Mutants of a nanobody modelled against a plasmid stabilization protein

The target was a plasmid stabilization protein from Hyphomicrobiales.

Target sequence: MIVVLTNEAKADLERIGDFIAADNPRRAETFIAELLDRCLRLAEMPQAYPLIPRYEQSGIRRRPYENYLVFYRVTQTRVEILHILNGAQDYESILFPQS

Starting nanobody, numbered sequentially along the chain: QVQLQESGGGLEQAGDSLRLSCAASGLFSSAFTLGWFRQAPGKEREFVAYIYGSGGSTYYTNSVKGRFTISRDNAKNTVYLQMNSLKPEDTAVYYCARAWILSTAGAVEDVDYWGQGTQVTVSS

The two are predicted to dock like this:
């Protein structure tokens, strides 16, 4: 099973890295590497983390790592990383915008 | 801005060795996966080798395993491909590649940035 990042998730990684690097460039490098490793390891047990409460029918799961949540979806062949967002922000509005 | 600069290509005879280098620039360069792909005339670009930033795990296509070695120097943000026991079948343009993740056998569509390529020609 392969792991893929959406363009949105790549943009999230850049934003997170830039935020940390403003204060600690070395930690930004190590933290981004840690997040990428956690994304890759999702393929080992793709359904290990819970679905988002109240949005279970979306199929989107969330994996915590420090202050961040990795949002992903599992298909027959892929783990798709959709977003990586701070857990304190209103991530439901980002993931589930009103039409 | 991300830039990838390859060097070290050339003309060699079968059985010889060659070392390719690629200098990578841009933020978080040490966190990214770096790798090499190659494209022979009339063929699709194919995976050769890649190395993760975290942990330094390496992966090789079967046809080069045991002959080619990928390595990186994070102080210089440079990835190397040591190519030993060259064969005429290794003749191709070699491209440096950078990706957030290459979790399969190096799918081309997962590469985020490409270098301009360096020609390797191996004569019998």

All structures and changes in binding were computed, and none was measured in the laboratory.

1. The Leu27Arg edit in CDR1 was predicted to benefit the interaction with the target. Leucine had only grazed target Asp18, whereas arginine formed a salt bridge with it. A positive side chain presumably suited this acidic helix surface, enough to outweigh the loss of a backbone hydrogen bond between binder Phe28 and target Glu29. The mutant became the parent for subsequent edits.

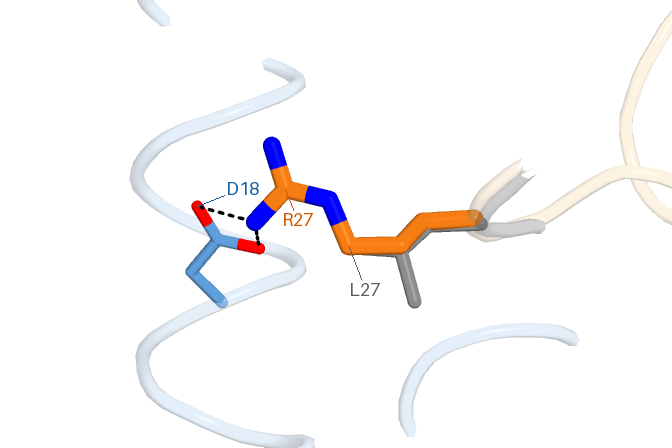
Leu27Arg with target Asp18; in the close-ups, the old side chain is gray, the new one orange and the target's residues blue. Only one of the repeated predictions is pictured each time, with dashes for its possible hydrogen bonds; a bond that most other predictions lack is treated as absent in the text.

2. Phe28Leu, also in CDR1, was computed to be about equivalent to the parent. Phenylalanine had packed against target Gly17 and Ala28; leucine kept these contacts and added target Glu29 and Ile32. The site appeared to accept an aliphatic side chain as readily as the aromatic ring, but the extra contacts brought no advantage, and Phe28 was retained.

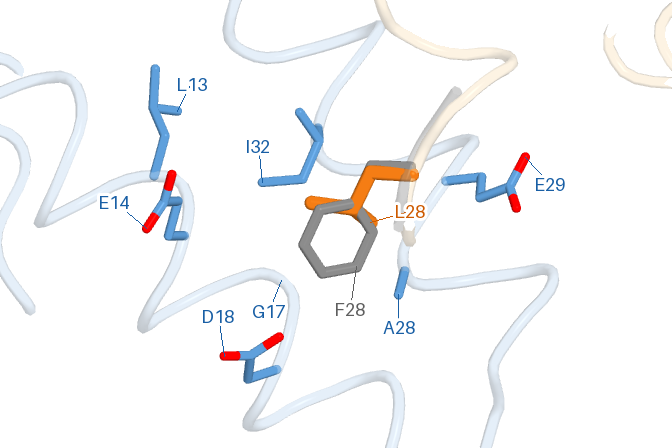
Phe28Leu with target Leu13, Glu14, Gly17, Asp18, Ala28, Glu29 and Ile32.

3. Next to the parent, the CDR3 mutant Asp112Gly was predicted to bind worse. Aspartate had formed a salt bridge with target Lys10, and glycine made no lasting contact with the target. Removal of the lysine's charge partner was the likely cause, and the edit was discarded.

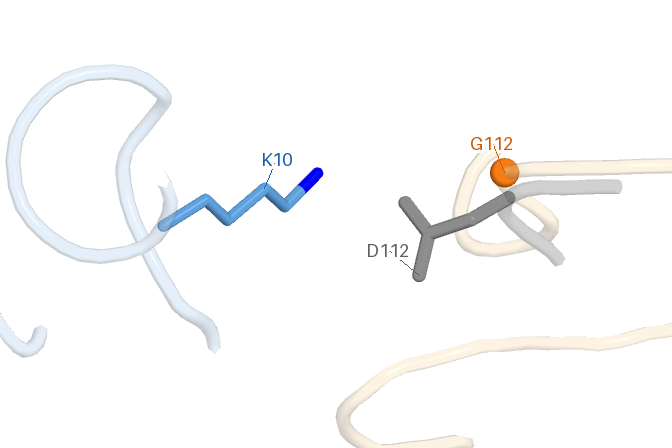
Asp112Gly with target Lys10.

4. For Ile101Gly in CDR3, the predicted outcome was a large loss of affinity. Isoleucine had packed against target Val3 and Leu5 on a strand and Leu36 and Leu40 on a helix, while glycine merely brushed Leu40. Binder Asp112 also lost its salt bridge with target Lys10. Binder Phe28 regained its backbone hydrogen bond to target Glu29 and reached target Ile32, but this apparently could not compensate for leaving a hydrophobic patch unfilled. Ile101 was kept.

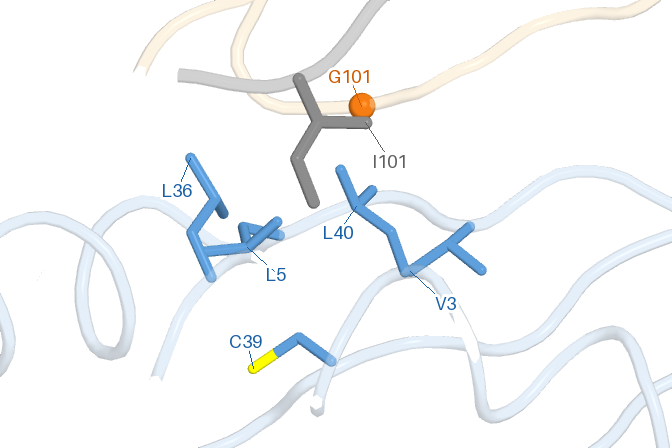
Ile101Gly with target Val3, Leu5, Leu36, Cys39 and Leu40.

5. With Ser29Arg in CDR1, the binder's engagement with the target was expected to be preserved. Serine had made only marginal contact with target Glu29, and the arginine mutant formed a backbone hydrogen bond to it. No salt bridge appeared, which may explain why a positive charge near this glutamate gave no gain. The parent was unchanged.

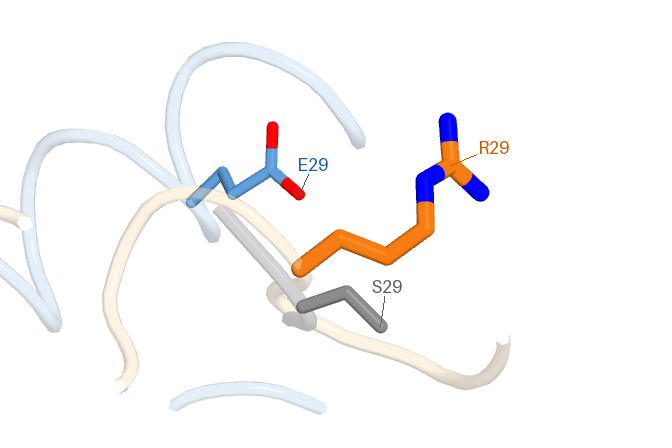
Binder edit Ser29Arg with target Glu29.

6. Introduced into the parent, Asp112Leu was a severe setback for predicted binding. Leucine packed against target Lys10 but could not reproduce the aspartate's salt bridge. The penalty exceeded that of glycine, suggesting that a nonpolar group beside the charged lysine added a cost beyond the missing ion pair. Asp112 stayed.

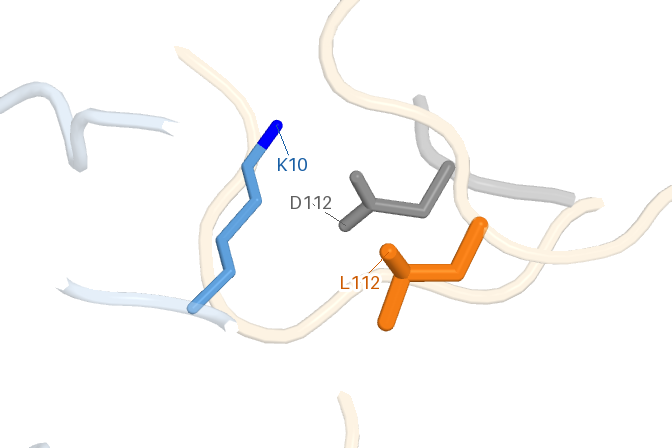
Asp112Leu with target Lys10.

7. With Trp100Arg in CDR3, the modelled interaction suffered greatly. Tryptophan had lain across target Leu5, Lys10, Leu13, Glu14 and Leu36, and the mutant could not be placed reliably on the target. The broad indole ring probably served as an anchor among the leucines, a role ill suited to a flexible, charged side chain, even with a glutamate nearby. The edit was rejected.

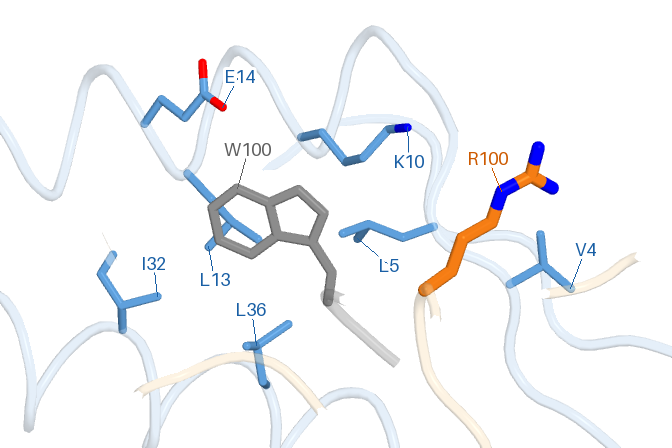
Trp100Arg with target Val4, Leu5, Lys10, Leu13, Glu14, Ile32 and Leu36.

8. Ser54Asn in CDR2 left computed binding level with that of the parent. Serine had lightly touched target Ala33, and asparagine had no persistent target contact; elsewhere, binder Phe28 gained packing against target Ile32. Neither small polar residue seemed to contribute much at this position, and the edit was not adopted.

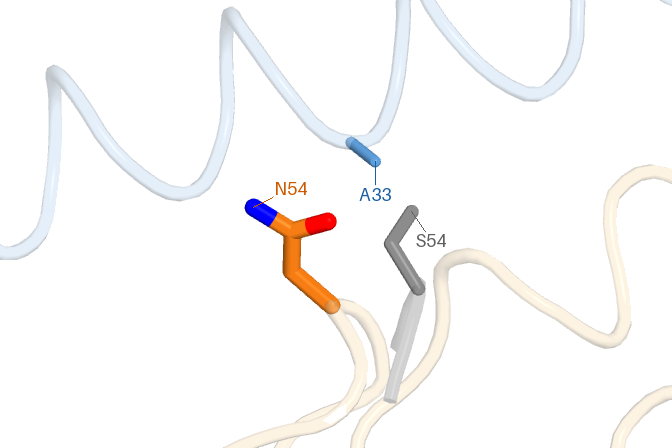
Ser54Asn with target Ala33.

9. Relative to the parent, the double mutant Arg27Leu/Tyr52Asn was predicted to bind less well. Restoring leucine at binder position 27 reduced the salt bridge with target Asp18 to a glancing contact. In CDR2, Tyr52 had packed against target Leu40, which the shorter asparagine scarcely reached. The reversion was expected to carry a cost, given mutant 1, but the share due to Asn52 could not be separated. Neither edit was kept.

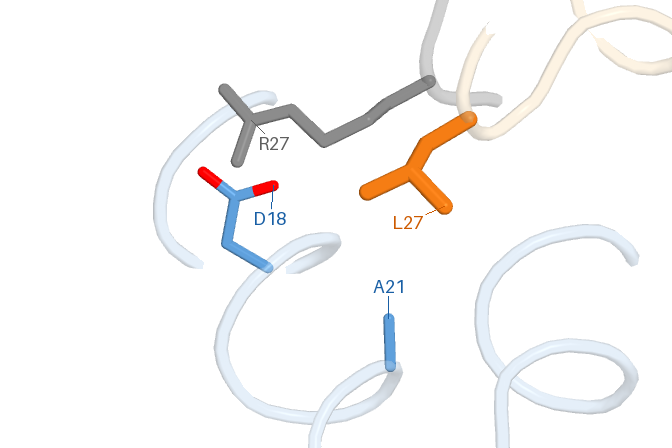
Arg27Leu with target Asp18 and Ala21.

10. For Ser29Val together with Ser54Leu, the predicted outcome was a gain of affinity. Binder Val29, like the serine before it, only skimmed target Glu29. Binder Leu54 extended a faint contact with target Ala33 into packing along the helix at Ala33, Glu34 and Asp37, while binder Ser30 lost its backbone hydrogen bond to target Glu29. The leucine made the more visible change, but this comparison could not assign the gain to either edit. Both were carried into the new parent.

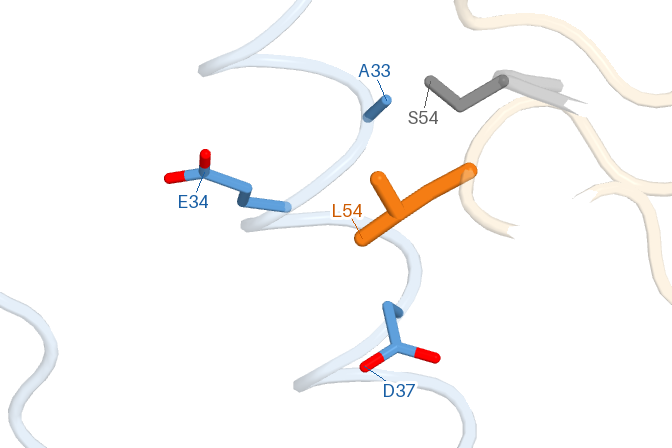
Ser54Leu with target Ala33, Glu34 and Asp37.

11. When the binder took on Tyr52Arg and Asp110Leu, its predicted engagement with the target was enhanced. Arginine packed against target Leu40, as tyrosine had, presumably through the nonpolar part of its side chain. In CDR3, Asp110 had hardly met target Val4, whereas leucine packed against both Ile2 and Val4 of the target strand. Replacing a carboxylate with a hydrophobic group plausibly suited this nonpolar surface, although the edits were not tested separately. This double mutant became the parent.

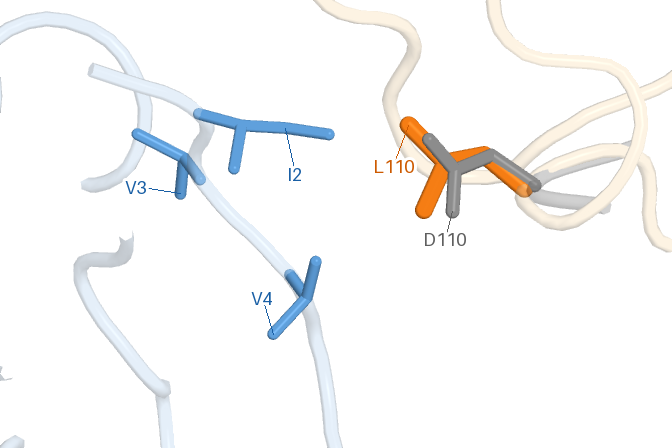
Asp110Leu with target Ile2, Val3 and Val4.

12. Introduced together, Ala31Val and Ile101Phe were a setback for modelled binding. In CDR1, Ala31 had sat against target Ile32 and Ala33, but valine packed against target Glu29 instead. Phenylalanine kept the isoleucine's contacts with target Leu5, Leu36 and Leu40 and added target Val3. Binder Arg27 lost a salt bridge that it made with target Glu14 in this parent, and binder Phe28 exchanged contact with target Glu29 for Ala21. Extra bulk at either site may have shifted CDR1, and both edits were dropped.

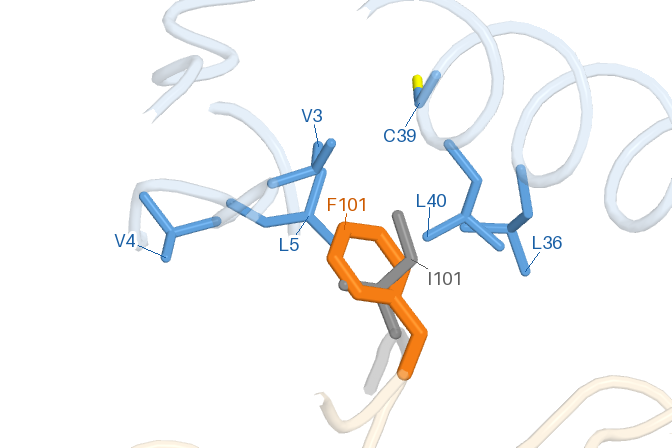
Ile101Phe with target Val3, Val4, Leu5, Leu36, Cys39 and Leu40.

13. With Arg27Tyr and Phe28Arg combined, the predicted interaction suffered heavily. In the parent, Arg27 formed salt bridges with target Glu14 and Asp18, and Phe28 rested on target Gly17, Asp18, Ala28 and Glu29. The mutant had no dependable binding pose. Moving the positive charge along the loop apparently did not replace the original pairing of charge and ring, though either edit might have been responsible. The parent was retained.

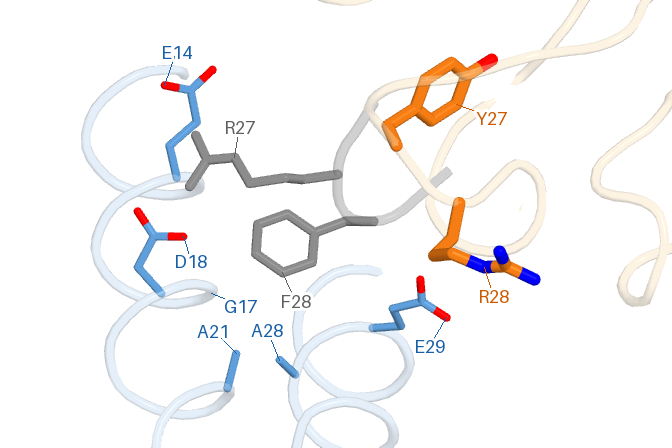
Arg27Tyr and Phe28Arg, laid onto the parent's pose, with target Glu14, Gly17, Asp18, Ala21, Ala28 and Glu29.

14. Arg27Tyr alone was computed to be far worse than the parent. Neutral tyrosine could not form the salt bridges with target Glu14 and Asp18, and the position of the binder was again uncertain. This edit was therefore sufficient for a loss like that of mutant 13, leaving the effect of Arg28 unknown. Because leucine here had allowed a defined complex in earlier designs, the ring's bulk may have mattered as well as the missing charge. Arg27 was kept.

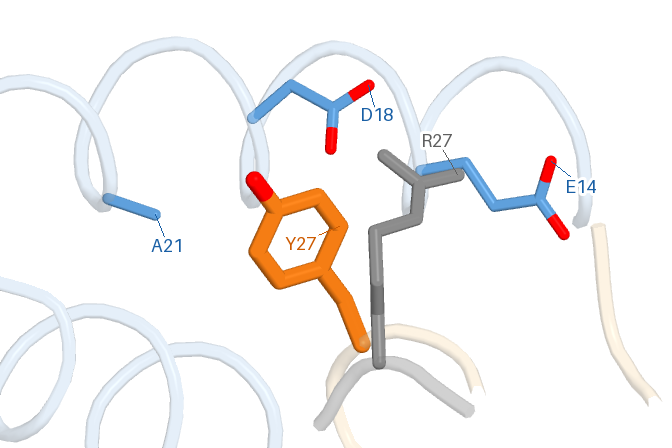
Arg27Tyr with target Glu14, Asp18 and Ala21.

15. Compared with the parent, the Leu54Ser/Ile101Gly mutant was expected to bind more weakly. Serine still packed against target Ala33 and Asp37, as leucine had. Glycine gave up the isoleucine's packing with target Leu5, Leu36 and Leu40, keeping only a trace of contact with Leu40, and binder Asp112 again parted from target Lys10. The resemblance to mutant 4 pointed to Gly101 as the probable cause, although the loss was less severe here. The pair was discarded.

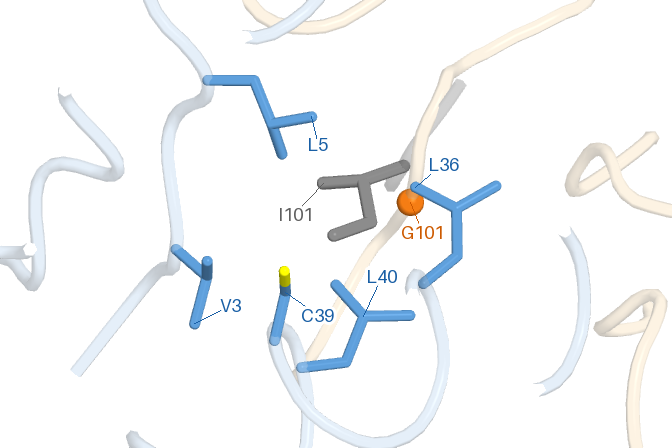
Ile101Gly with target Val3, Leu5, Leu36, Cys39 and Leu40.

16. For Val29Ile with Arg52Pro, the prediction was essentially no change in affinity. Binder Ile29 remained at the fringe of target Glu29, and proline abandoned the arginine's packing against target Leu40. Binder Ile101 also lost contact with Leu40, and the salt bridges from binder Arg27 to target Glu14 and from binder Asp112 to target Lys10 disappeared. Binder Phe28 gained target Ala21. The contacts did not explain the neutral result, which nonetheless suggested that Arg52 was not essential. Neither edit was adopted.

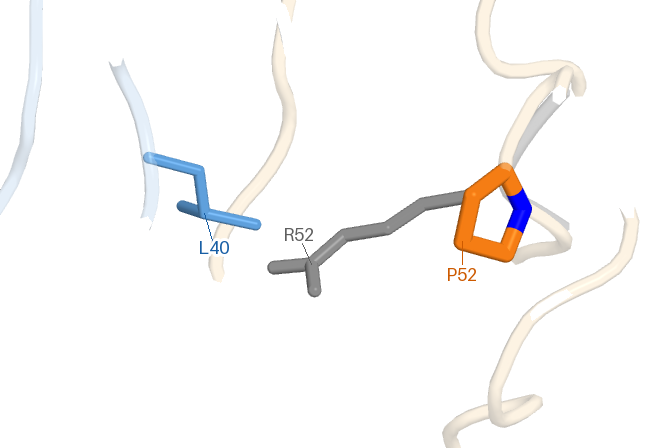
Arg52Pro with target Leu40.

17. When the binder took on Leu54Ser alone, its modelled engagement was maintained. Leucine had packed against target Ala33 and Asp37, and serine kept only Ala33. The leucine thus appeared dispensable in this parent, which cautioned against crediting it with the gain in mutant 10 and further implicated Gly101 in mutant 15. With no improvement, Leu54 remained.

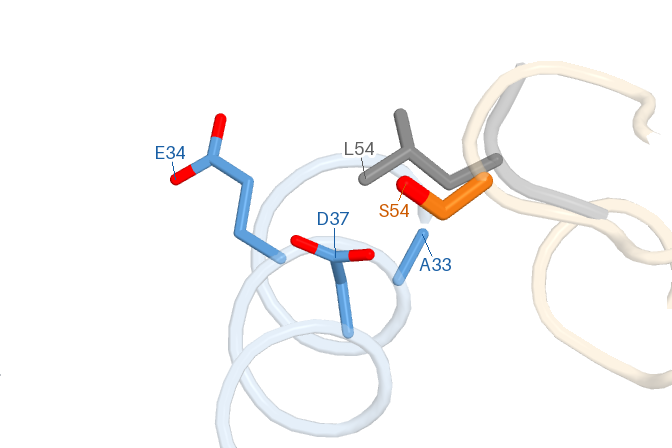
Leu54Ser with target Ala33, Glu34 and Asp37.

18. Introduced as a pair in CDR1, Ser30Arg and Ala31Gly were a major setback for predicted binding. Serine had hydrogen-bonded to target Glu29, and arginine both packed against this residue and formed a salt bridge with it. Glycine lost the alanine's packing against target Ile32 and Ala33, making only slight contact with target Glu29, Ala33 and Leu36. The missing methyl group, a looser backbone or the arginine's bulk could each have outweighed the new ion pair. Both edits were rejected.

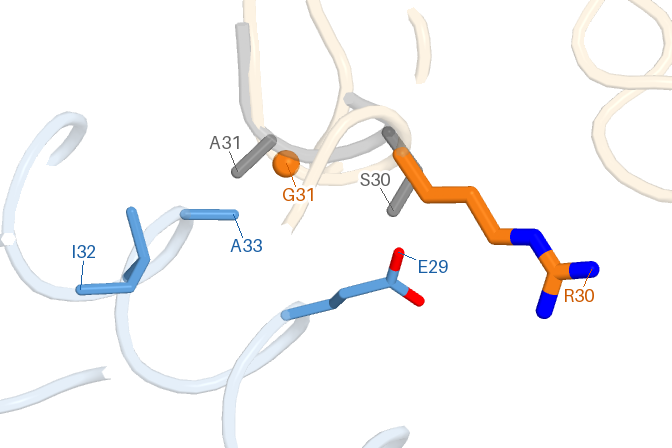
Ser30Arg and Ala31Gly with target Glu29, Ile32 and Ala33.

19. With Phe28His and Asp112Val, the computed interaction suffered markedly. Phe28 had covered target Gly17, Asp18, Ala28 and Glu29, and Asp112 had paired with target Lys10, but no trustworthy arrangement was obtained for the mutant. Valine's lack of charge was consistent with the losses seen for glycine and leucine at position 112. The more polar histidine ring may also have packed less well, but its effect was not isolated. The parent was kept.

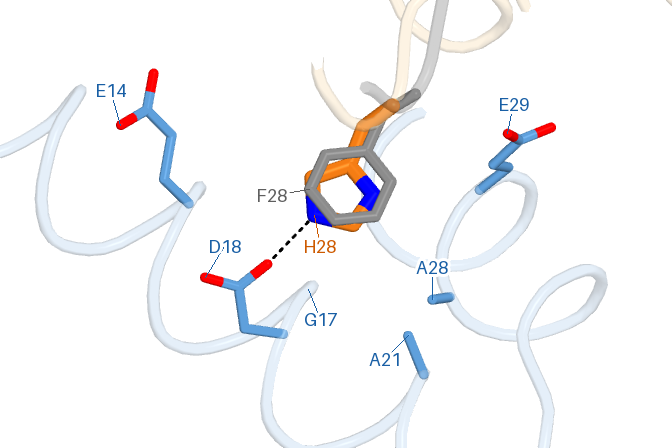
Phe28His with target Glu14, Gly17, Asp18, Ala21, Ala28 and Glu29.

The best design overall was mutant 11, which carried Leu27Arg, Ser29Val, Tyr52Arg, Ser54Leu and Asp110Leu. Its interface was modelled with confidence, and it was predicted to bind far better than the starting nanobody.

Final sequence: QVQLQESGGGLEQAGDSLRLSCAASGRFVSAFTLGWFRQAPGKEREFVAYIRGLGGSTYYTNSVKGRFTISRDNAKNTVYLQMNSLKPEDTAVYYCARAWILSTAGAVELVDYWGQGTQVTVSS

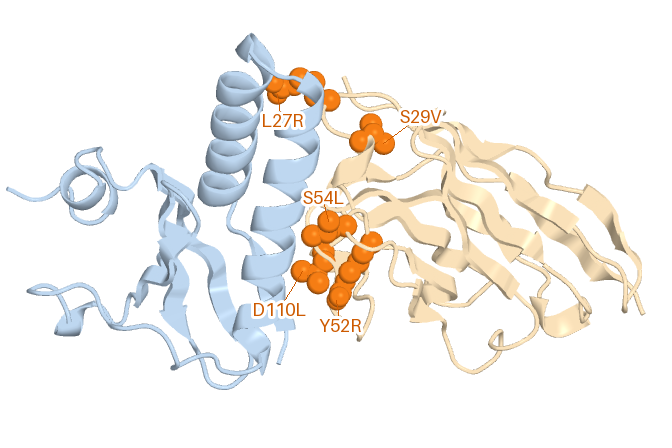
The whole final complex, with the target in pale blue, the binder in pale orange and the side chains that differ from the start as orange spheres.

Taken together, the predictions favored a hydrophobic CDR3 anchor supported by complementary charges. The large aromatic Trp100 of the binder covered target Leu5, Lys10, Leu13, Glu14, Ile32 and Leu36, and the aliphatic Ile101 beside it met target Leu5, Leu36 and Leu40. The target's acidic Glu14 and Asp18 favored arginine at binder position 27, and its Lys10 favored aspartate at position 112.

In CDR1, the models supported phenylalanine or leucine at position 28, over target Gly17 and Ala28. They also supported keeping the small Ser30, hydrogen-bonded to target Glu29, and Ala31, against target Ile32 and Ala33, although these were changed only in double mutants. Binder Leu110 and Ser103 extended the interface onto the target strand at Ile2, with the leucine also reaching Val4; its benefit was inferred from a paired edit. Binder positions 29, 52 and 54 appeared more tolerant.

The predictions argued against arginine at binder position 100, glycine at 101, tyrosine at 27 and uncharged residues at 112, and against the paired changes that disturbed Ala31. Additional contacts, even a new salt bridge, did not by themselves ensure better predicted binding.